Student: What chemical problem does this site on Streptomyces arsenate reductase pose?

Tutor: It is mostly loops, with arginines and lysines mixed among glutamates, so a binder faces both charges on a surface that water solvates well. Every structure and binding effect here is a computed prediction, not a measurement.

Student: The target is: MEIWINPACSKCRSALSLLDAEGADYTVRRYLEDVPSEDDIRAVLERLGLEPWDITRTQEADAKELGLKDWARDAGARDRWIAALSAHPKLIQRPIITAEDGTAVVARSEDAVRDALGRH

The starting 92-residue minibinder is: RLERIERRVTAMAATYIDKYLPDEIREAARGGDIRRALRELSEAVDESVEDNLAEVEREEGNVTWAEIDALNRVIKAAANRRLRRRLREAAQ

This is the structural model for those sequences.
């Protein structure tokens, strides 16, 4: 189990606290320091079953500077969104847990964290 | 050192509110689902503080996770007071 973390993010801290309370074994990726490549982002999107705009924090300052609200959200734009997430990792919604079965979840609630824990 | 981090991130949060949220604040003040809009704006402000704090603590070094938690609480409280003040001003 891997979890993508911003240590100042409250949702990240809540997810870690729950994983620790349940005795889970996990590895941490501080994705603002160990920045995901475009290929890393493609892999995590496939495991999530989501599109890049589904995991983009559109209220983030970089999103507003880039004008992401005006970008197309279709197959032709997908690579541009992925490039933006890799170039501006603050855009990436967090935390993301990759479960042991190789699927992933955006774990912003207790239910989502427990769902990831149940995936063996 | 912690006081410097607090002042800096508080100023960054004020800039975020004043520069990137004015249209959203006016929209929320005009009507619709005000409680939902405030909740969403407050989440955006909280998350801006989290990102900026992570950046500044990395630059300063030697900040414990307990200190990050304390800074988060104080800074978010101040930033959300500013957000609510801007919303009240826009509603007048």
């Amino acid at each position: 189990m891997e979890i993508w973390i911003n240590p100042a993010c409250s949702k990240c801290r809540s997810a870690l606290s729950l994983l620790d309370a349940e005795g889970a074994d996990y590895t941490v990726r501080r994705y603002l320091e160990d920045v995901p490549s475009e290929d890393d982002i493609r892999a995590v999107l496939e495991r999530l079953g989501l599109e890049p705009w589904d995991i983009t924090r559109t209220q983030e300052a970089d999103a507003k500077e880039l004008g992401l609200k005006d970008w197309a959200r279709d197959a032709g734009a997908r690579d541009r969104w992925i490039a933006a997430l890799s170039a501006h990792p603050k855009l990436i919604q967090r935390p993301i847990i990759t479960a042991e079965d190789g699927t992933a979840v955006v774990a912003r609630s207790e239910d989502a964290v427990r769902d990831a824990l149940g995936r063996h | 050192r912690l006081e410097r981090i607090e002042r800096r991130v508080t100023a960054m949060a004020a800039t975020y509110i004043d520069k990137y949220l004015p249209d959203e604040i006016r929209e929320a003040a005009r009507g619709g689902d005000i409680r939902r809009a405030l909740r969403e704006l407050s989440e955006a402000v909280d998350e801006s503080v989290e990102d900026n704090l992570a950046e500044v603590e990395r630059e300063e070094g030697n900040v414990t996770w307990a200190e990050i938690d304390a800074l988060n609480r104080v800074i978010k409280a101040a930033a959300n007071r500013r957000l609510r003040r801007r919303l009240r001003e826009a509603a007048q």

Call the best design so far the template. Binder Trp65, in helix 3, rests against target Pro7, Arg13 and Leu16. Is W65F an upgrade?

Tutor: Yes, a predicted upgrade, and it becomes the template. Phe65 keeps the Pro7 and Arg13 contacts, and the smaller ring may fit there more easily.

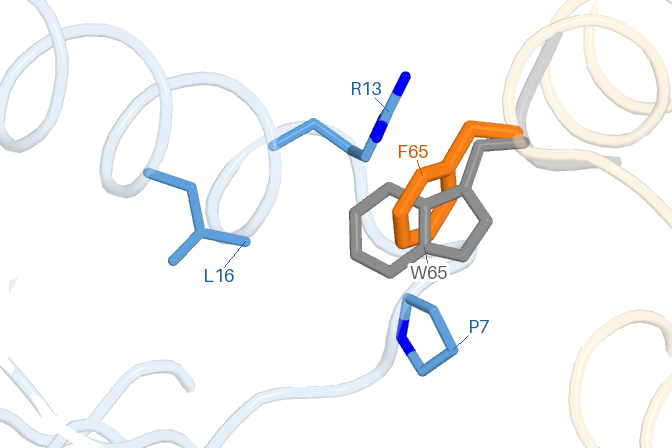
W65F beside target Pro7, Arg13 and Leu16, with the old side chain gray, the new one orange and target residues blue. Dashes in these pictures mark polar contacts in a single prediction; the text follows the consensus of the predictions, so the two can differ.

Student: Binder Glu24 pairs with target Lys64, and binder Arg58 touches target Glu33. What would you expect E24D with R58M to do to binding?

Tutor: Probably strengthen it, so both join the template. Asp24 and Met58 keep those partners, leaving the gain unexplained and neither replacement singled out.

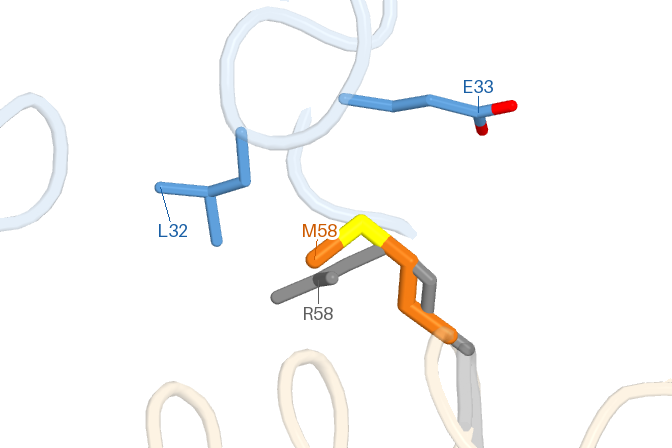
R58M beside target Leu32 and Glu33.

Student: Binder Glu57 forms a salt bridge with target Arg30, and Met58 lies against target Glu33. Does E57I with M58R favour binding or disfavour it?

Tutor: Neither, the prediction suggests, so the template stays. Arg58 still meets Glu33, while Ile57 loses the bridge, which may be dispensable.

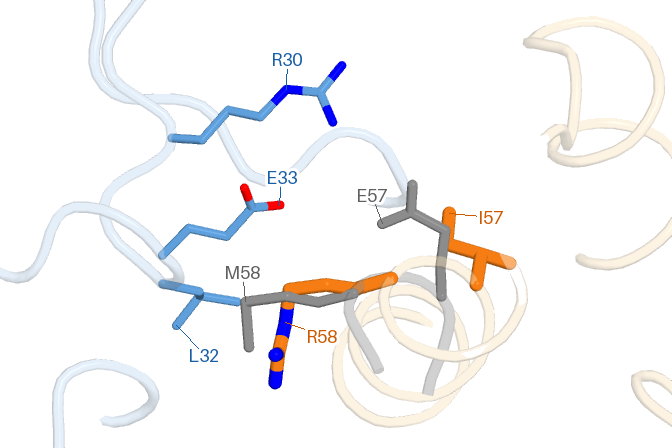
E57I and M58R with target Arg30, Leu32 and Glu33.

Student: Binder Ser48 has no lasting target contact. Is S48Q an upgrade?

Tutor: No, more of a sidegrade as modelled, and it is not kept. Gln48 hydrogen-bonds to the backbone of target Ala61, but binder Lys19 loses its bridge to target Glu65, perhaps cancelling the benefit.

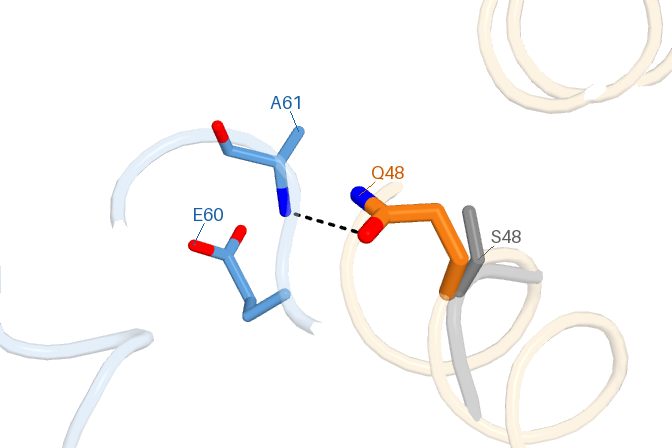
S48Q beside target Glu60 and Ala61.

Student: Binder Leu21 grazes target Lys64, and Met58 touches target Glu33. What should L21D with M58R do to binding?

Tutor: Probably weaken it greatly. Arg58 keeps its contact, Asp21 has none, and binder Lys19 and Tyr20 lose polar links to target Glu65. Since M58R was tolerated in another pairing, I suspect the new charge at 21 unsettles helix 1, though it is not isolated.

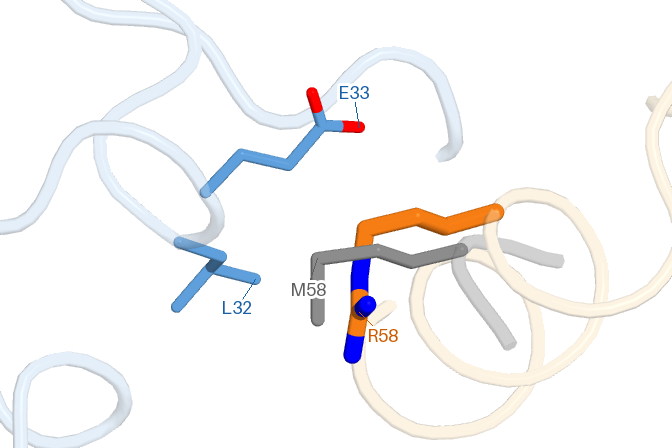
M58R beside target Leu32 and Glu33.

Student: Binder Ser48 is still unengaged, and Asn52 just brushes target Lys90. Does S48Q with N52Y favour binding or disfavour it?

Tutor: It is predicted to favour it, and this mutant becomes the template. Gln48 hydrogen-bonds to target Glu60 and the Ala61 backbone, while Tyr52 only skims target Ala61 and Lys90. Binder Glu47 and Glu50 gain backbone hydrogen bonds with target Arg94 and Asn6, respectively. As S48Q alone changed little, the pair may seat helix 2 better together.

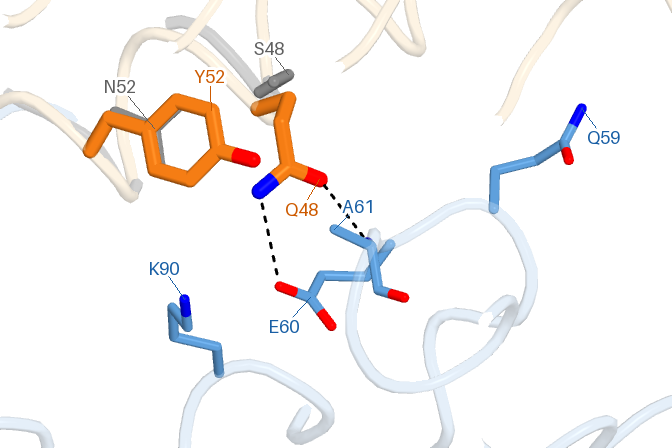
S48Q and N52Y with target Gln59, Glu60, Ala61 and Lys90.

Student: Binder Tyr16, in helix 1, hydrogen-bonds to the backbone of target Gln59 and leans on Ala61. Is Y16D an upgrade?

Tutor: No, a large predicted downgrade. Asp16 hardly reaches Ala61, and binder Gln48 loses both hydrogen bonds. Aspartate is probably too short, and it cannot donate a hydrogen bond as tyrosine can.

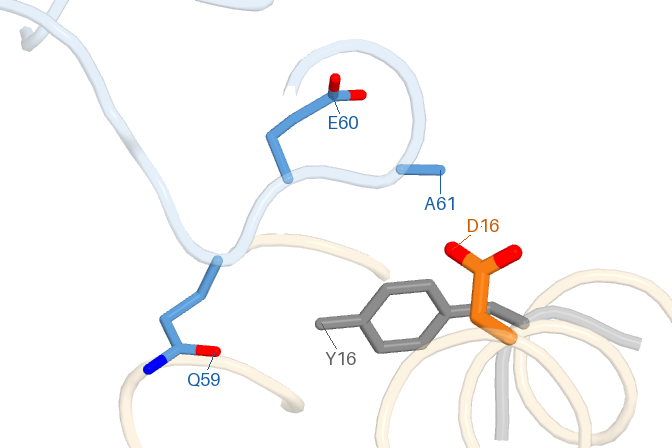
Y16D beside target Gln59, Glu60 and Ala61.

Student: Binder Ala91, at the end of helix 3, sits clear of the target. What do you expect from A91M?

Tutor: Probably no change in binding, so it is not kept. Met91 also makes no contact, which likely explains that, despite small shifts elsewhere.

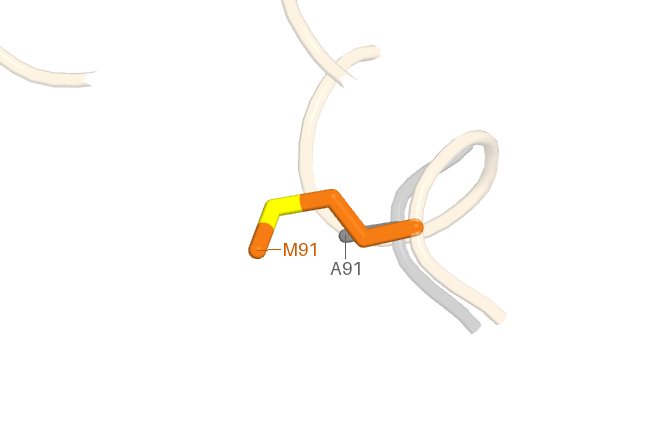
A91M, with no target residue close enough to draw.

Student: Back at binder Tyr16, against target Gln59 and Ala61, does Y16R favour binding or disfavour it?

Tutor: It strongly disfavours it in the prediction. Arg16 touches Ala61 but loses the backbone bond and brings positive charge near target Lys64. Repulsion may be why binder Tyr20 also loses some packing.

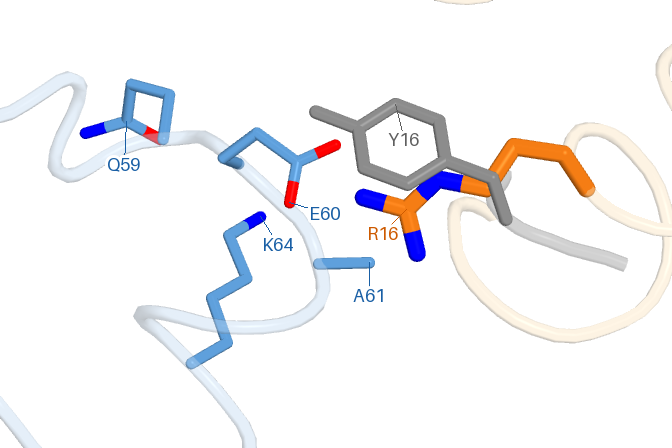
Y16R beside target Gln59, Glu60, Ala61 and Lys64.

Student: Is Y16W, replacing that same tyrosine with another aromatic, an upgrade?

Tutor: No, a large computed downgrade. Trp16 rests on target Ala61 without bonding to Gln59. All three replacements lose that bond, suggesting that the position needs tyrosine's precisely placed hydroxyl.

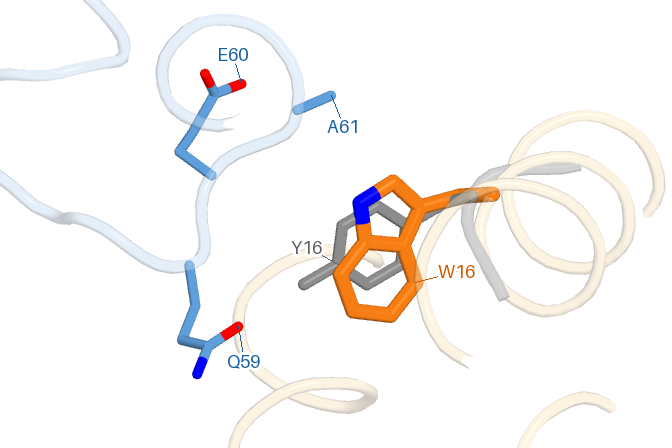
Y16W beside target Gln59, Glu60 and Ala61.

Student: Binder Met58 now lies against target Leu32 and Glu33. How would M58W affect binding?

Tutor: Probably hardly at all, and methionine stays. Trp58 touches target Arg30 and Glu33, apparently trading one modest contact for another.

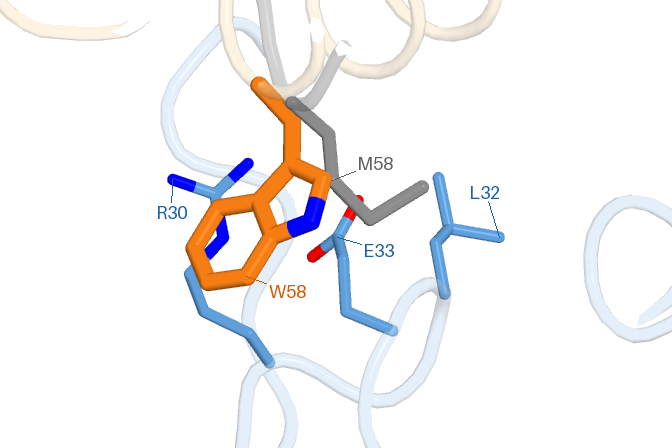
M58W beside target Arg30, Leu32 and Glu33.

Student: Binder Tyr20 covers target Ala61, Lys64 and Glu65, hydrogen-bonding to the last. Binder Glu47 bridges target Arg57, Arg94 and Arg108. Does Y20T with E47D favour binding or disfavour it?

Tutor: It is predicted to disfavour it heavily. Thr20 reaches only Lys64, and Asp47 only Arg94. Both look too short, but their shares of the loss cannot be separated.

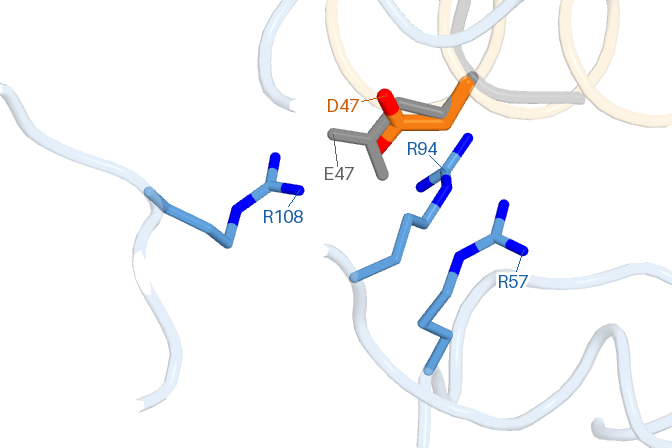
E47D with target Arg57, Arg94 and Arg108.

Student: Binder Tyr52 skims target Ala61 and Lys90, and Glu57 pairs with target Arg30. Is Y52D with E57I an upgrade?

Tutor: No, a modelled sidegrade, leaving the template unchanged. Asp52 bridges to Lys90, while Ile57 merely grazes target Pro7. One salt bridge may offset the other, and the ring at 52 seems replaceable.

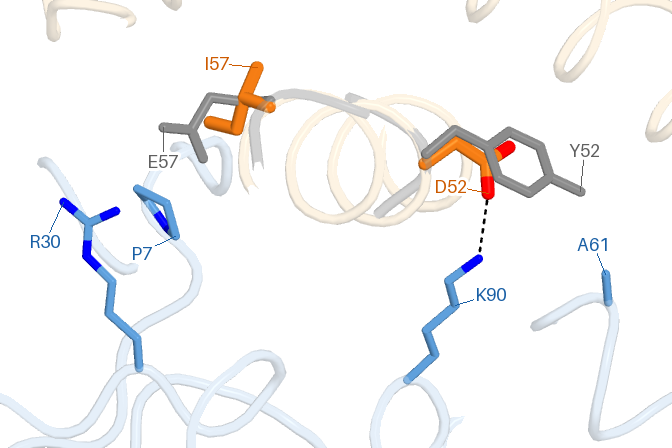
Y52D and E57I with target Pro7, Arg30, Ala61 and Lys90.

Student: Binder Glu55 forms a salt bridge with target Lys90. What should E55W do to binding?

Tutor: Probably weaken it. Trp55 only brushes target Leu32, and binder Met58 loses its contact there. The bulky ring seems a poor exchange for a charge pair.

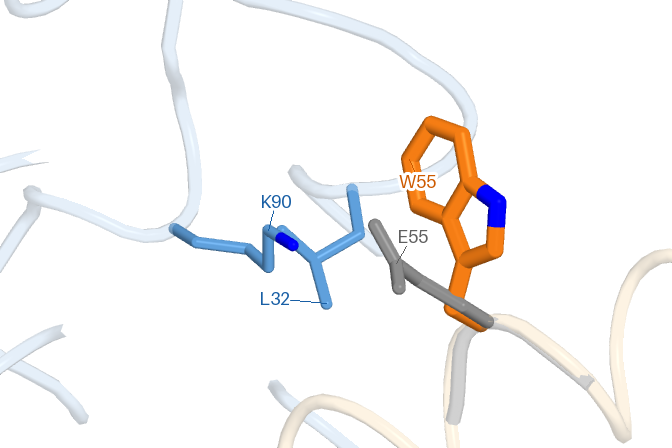
E55W beside target Leu32 and Lys90.

Student: Binder Gln48 bonds to target Glu60 and Ala61, and Phe65 sits on target Pro7 and Arg13. Does Q48S with F65W favour binding or disfavour it?

Tutor: It disfavours it, as modelled. Trp65 keeps both partners, but Ser48 has none, and binder Glu47 and Glu50 lose the backbone bonds they had gained. Either reversal could contribute.

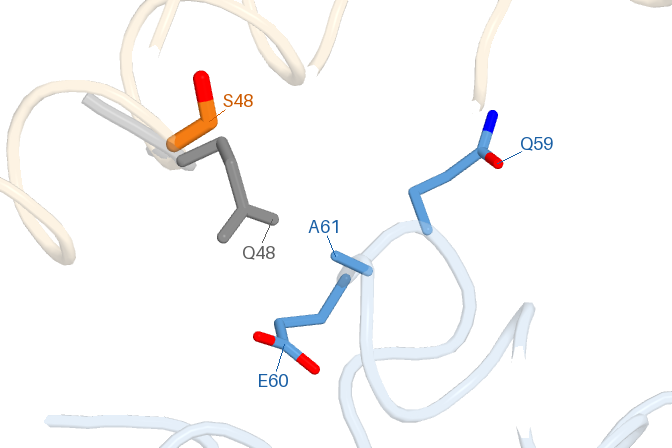
Q48S beside target Gln59, Glu60 and Ala61.

Student: Is Q48M alone, at that same contact with target Glu60 and Ala61, an upgrade?

Tutor: No, a predicted downgrade. Met48 touches Glu60 but makes neither hydrogen bond. Methionine is similar in size, so glutamine's amide is probably what matters.

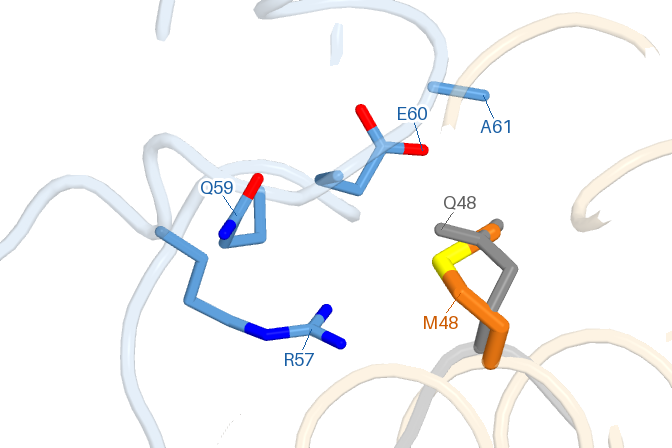
Q48M with target Arg57, Gln59, Glu60 and Ala61.

Student: Binder Asp51 bridges target Arg57 and Arg94, bonds to Asn6 and touches Lys90, near the like charge of Glu60. Binder Tyr52 grazes target Ala61 and Lys90. What would D51Y with Y52E do?

Tutor: Probably weaken binding sharply. Tyr51 hydrogen-bonds to target Tyr31, Arg94 and the Ile92 backbone and packs widely, but both salt bridges vanish, and Glu52 finds no partner. Position 52 accepted an acid in another mutant, so losing the charge at 51 is the likelier cause, though unproven.

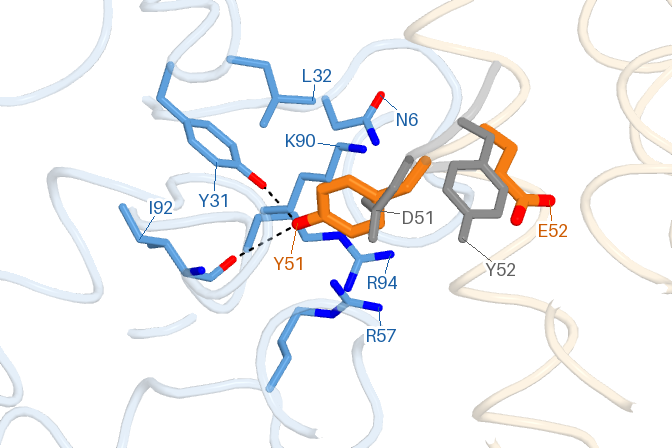
D51Y and Y52E with target Asn6, Tyr31, Arg57, Lys90, Ile92 and Arg94.

Student: Binder Ala91 has no target partner. Does A91L favour binding or disfavour it?

Tutor: Neither, it seems from the prediction, so alanine stays. Leu91 also appears too remote to matter.

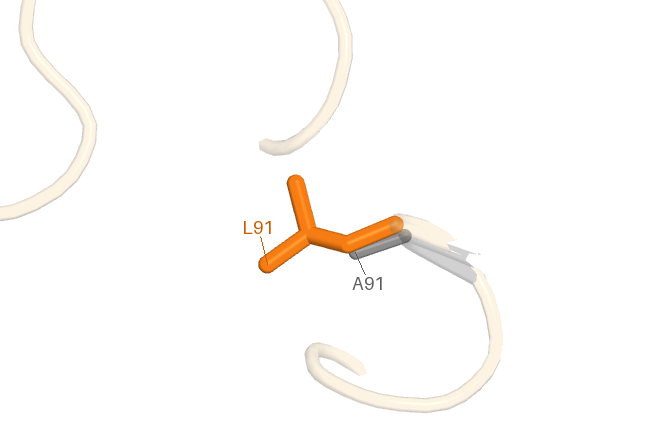
A91L, with no target residue near enough to show.

Student: Binder Glu50 lies on target Ala8 and Cys9, bonds to Asn6 and to Ser10's side chain and backbone, and bridges Arg94. Is E50D an upgrade?

Tutor: No, a large predicted downgrade. Asp50 keeps only the packing against Ala8 and Cys9. With one less methylene, the same charge probably cannot reach its polar partners.

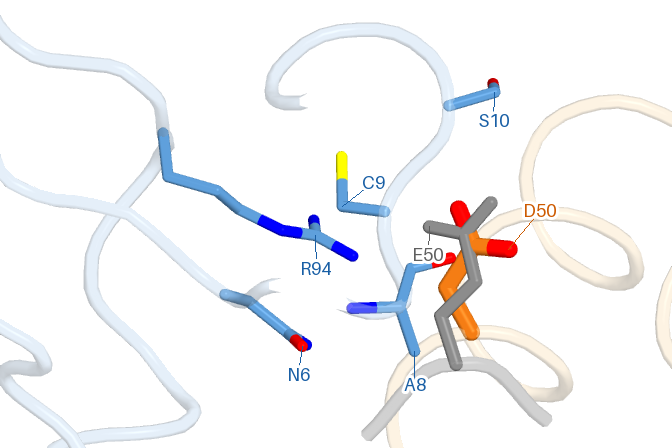
E50D with target Asn6, Ala8, Cys9, Ser10 and Arg94.

Student: Which design is best overall?

Tutor: The template carrying E24D, S48Q, N52Y, R58M and W65F. It is predicted to bind far better than the start, with a confidently modelled interface.

Its sequence is: RLERIERRVTAMAATYIDKYLPDDIREAARGGDIRRALRELSEAVDEQVEDYLAEVEMEEGNVTFAEIDALNRVIKAAANRRLRRRLREAAQ

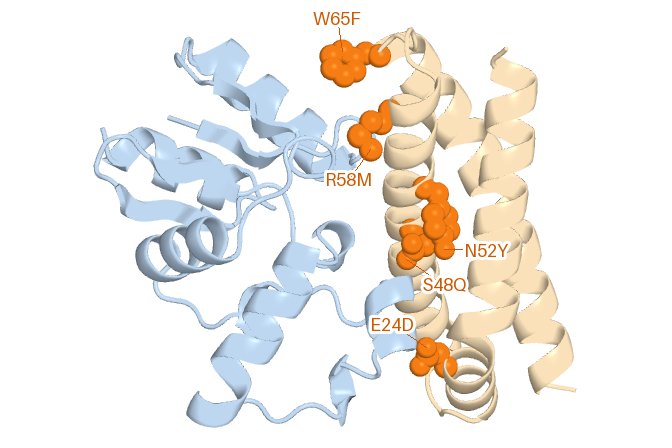
The final complex, with the target pale blue, the binder pale orange and side chains that differ from the start as orange spheres.

Student: So what does this target want from a binder?

Tutor: The predictions favour an acidic face on helix 2. Glu50 reaches target Ser10 and Arg94, Glu55 pairs with target Lys90, and Glu47 and Asp51 meet the target's arginines, although those last two were replaced only in double mutants. Around the target's Gln59 to Glu65 stretch, the favoured binder groups are Tyr16's hydroxyl, Gln48's amide and probably Tyr20's ring. In helix 3, phenylalanine suits position 65 better than tryptophan.

Binder positions 52, 57, 58 and 91 look more tolerant. The predictions argue against shortening the central glutamates, trading the acids at 51 and 55 for bulky rings, removing the hydrogen bonds at 16 and 48, and possibly putting a charge in place of Leu21.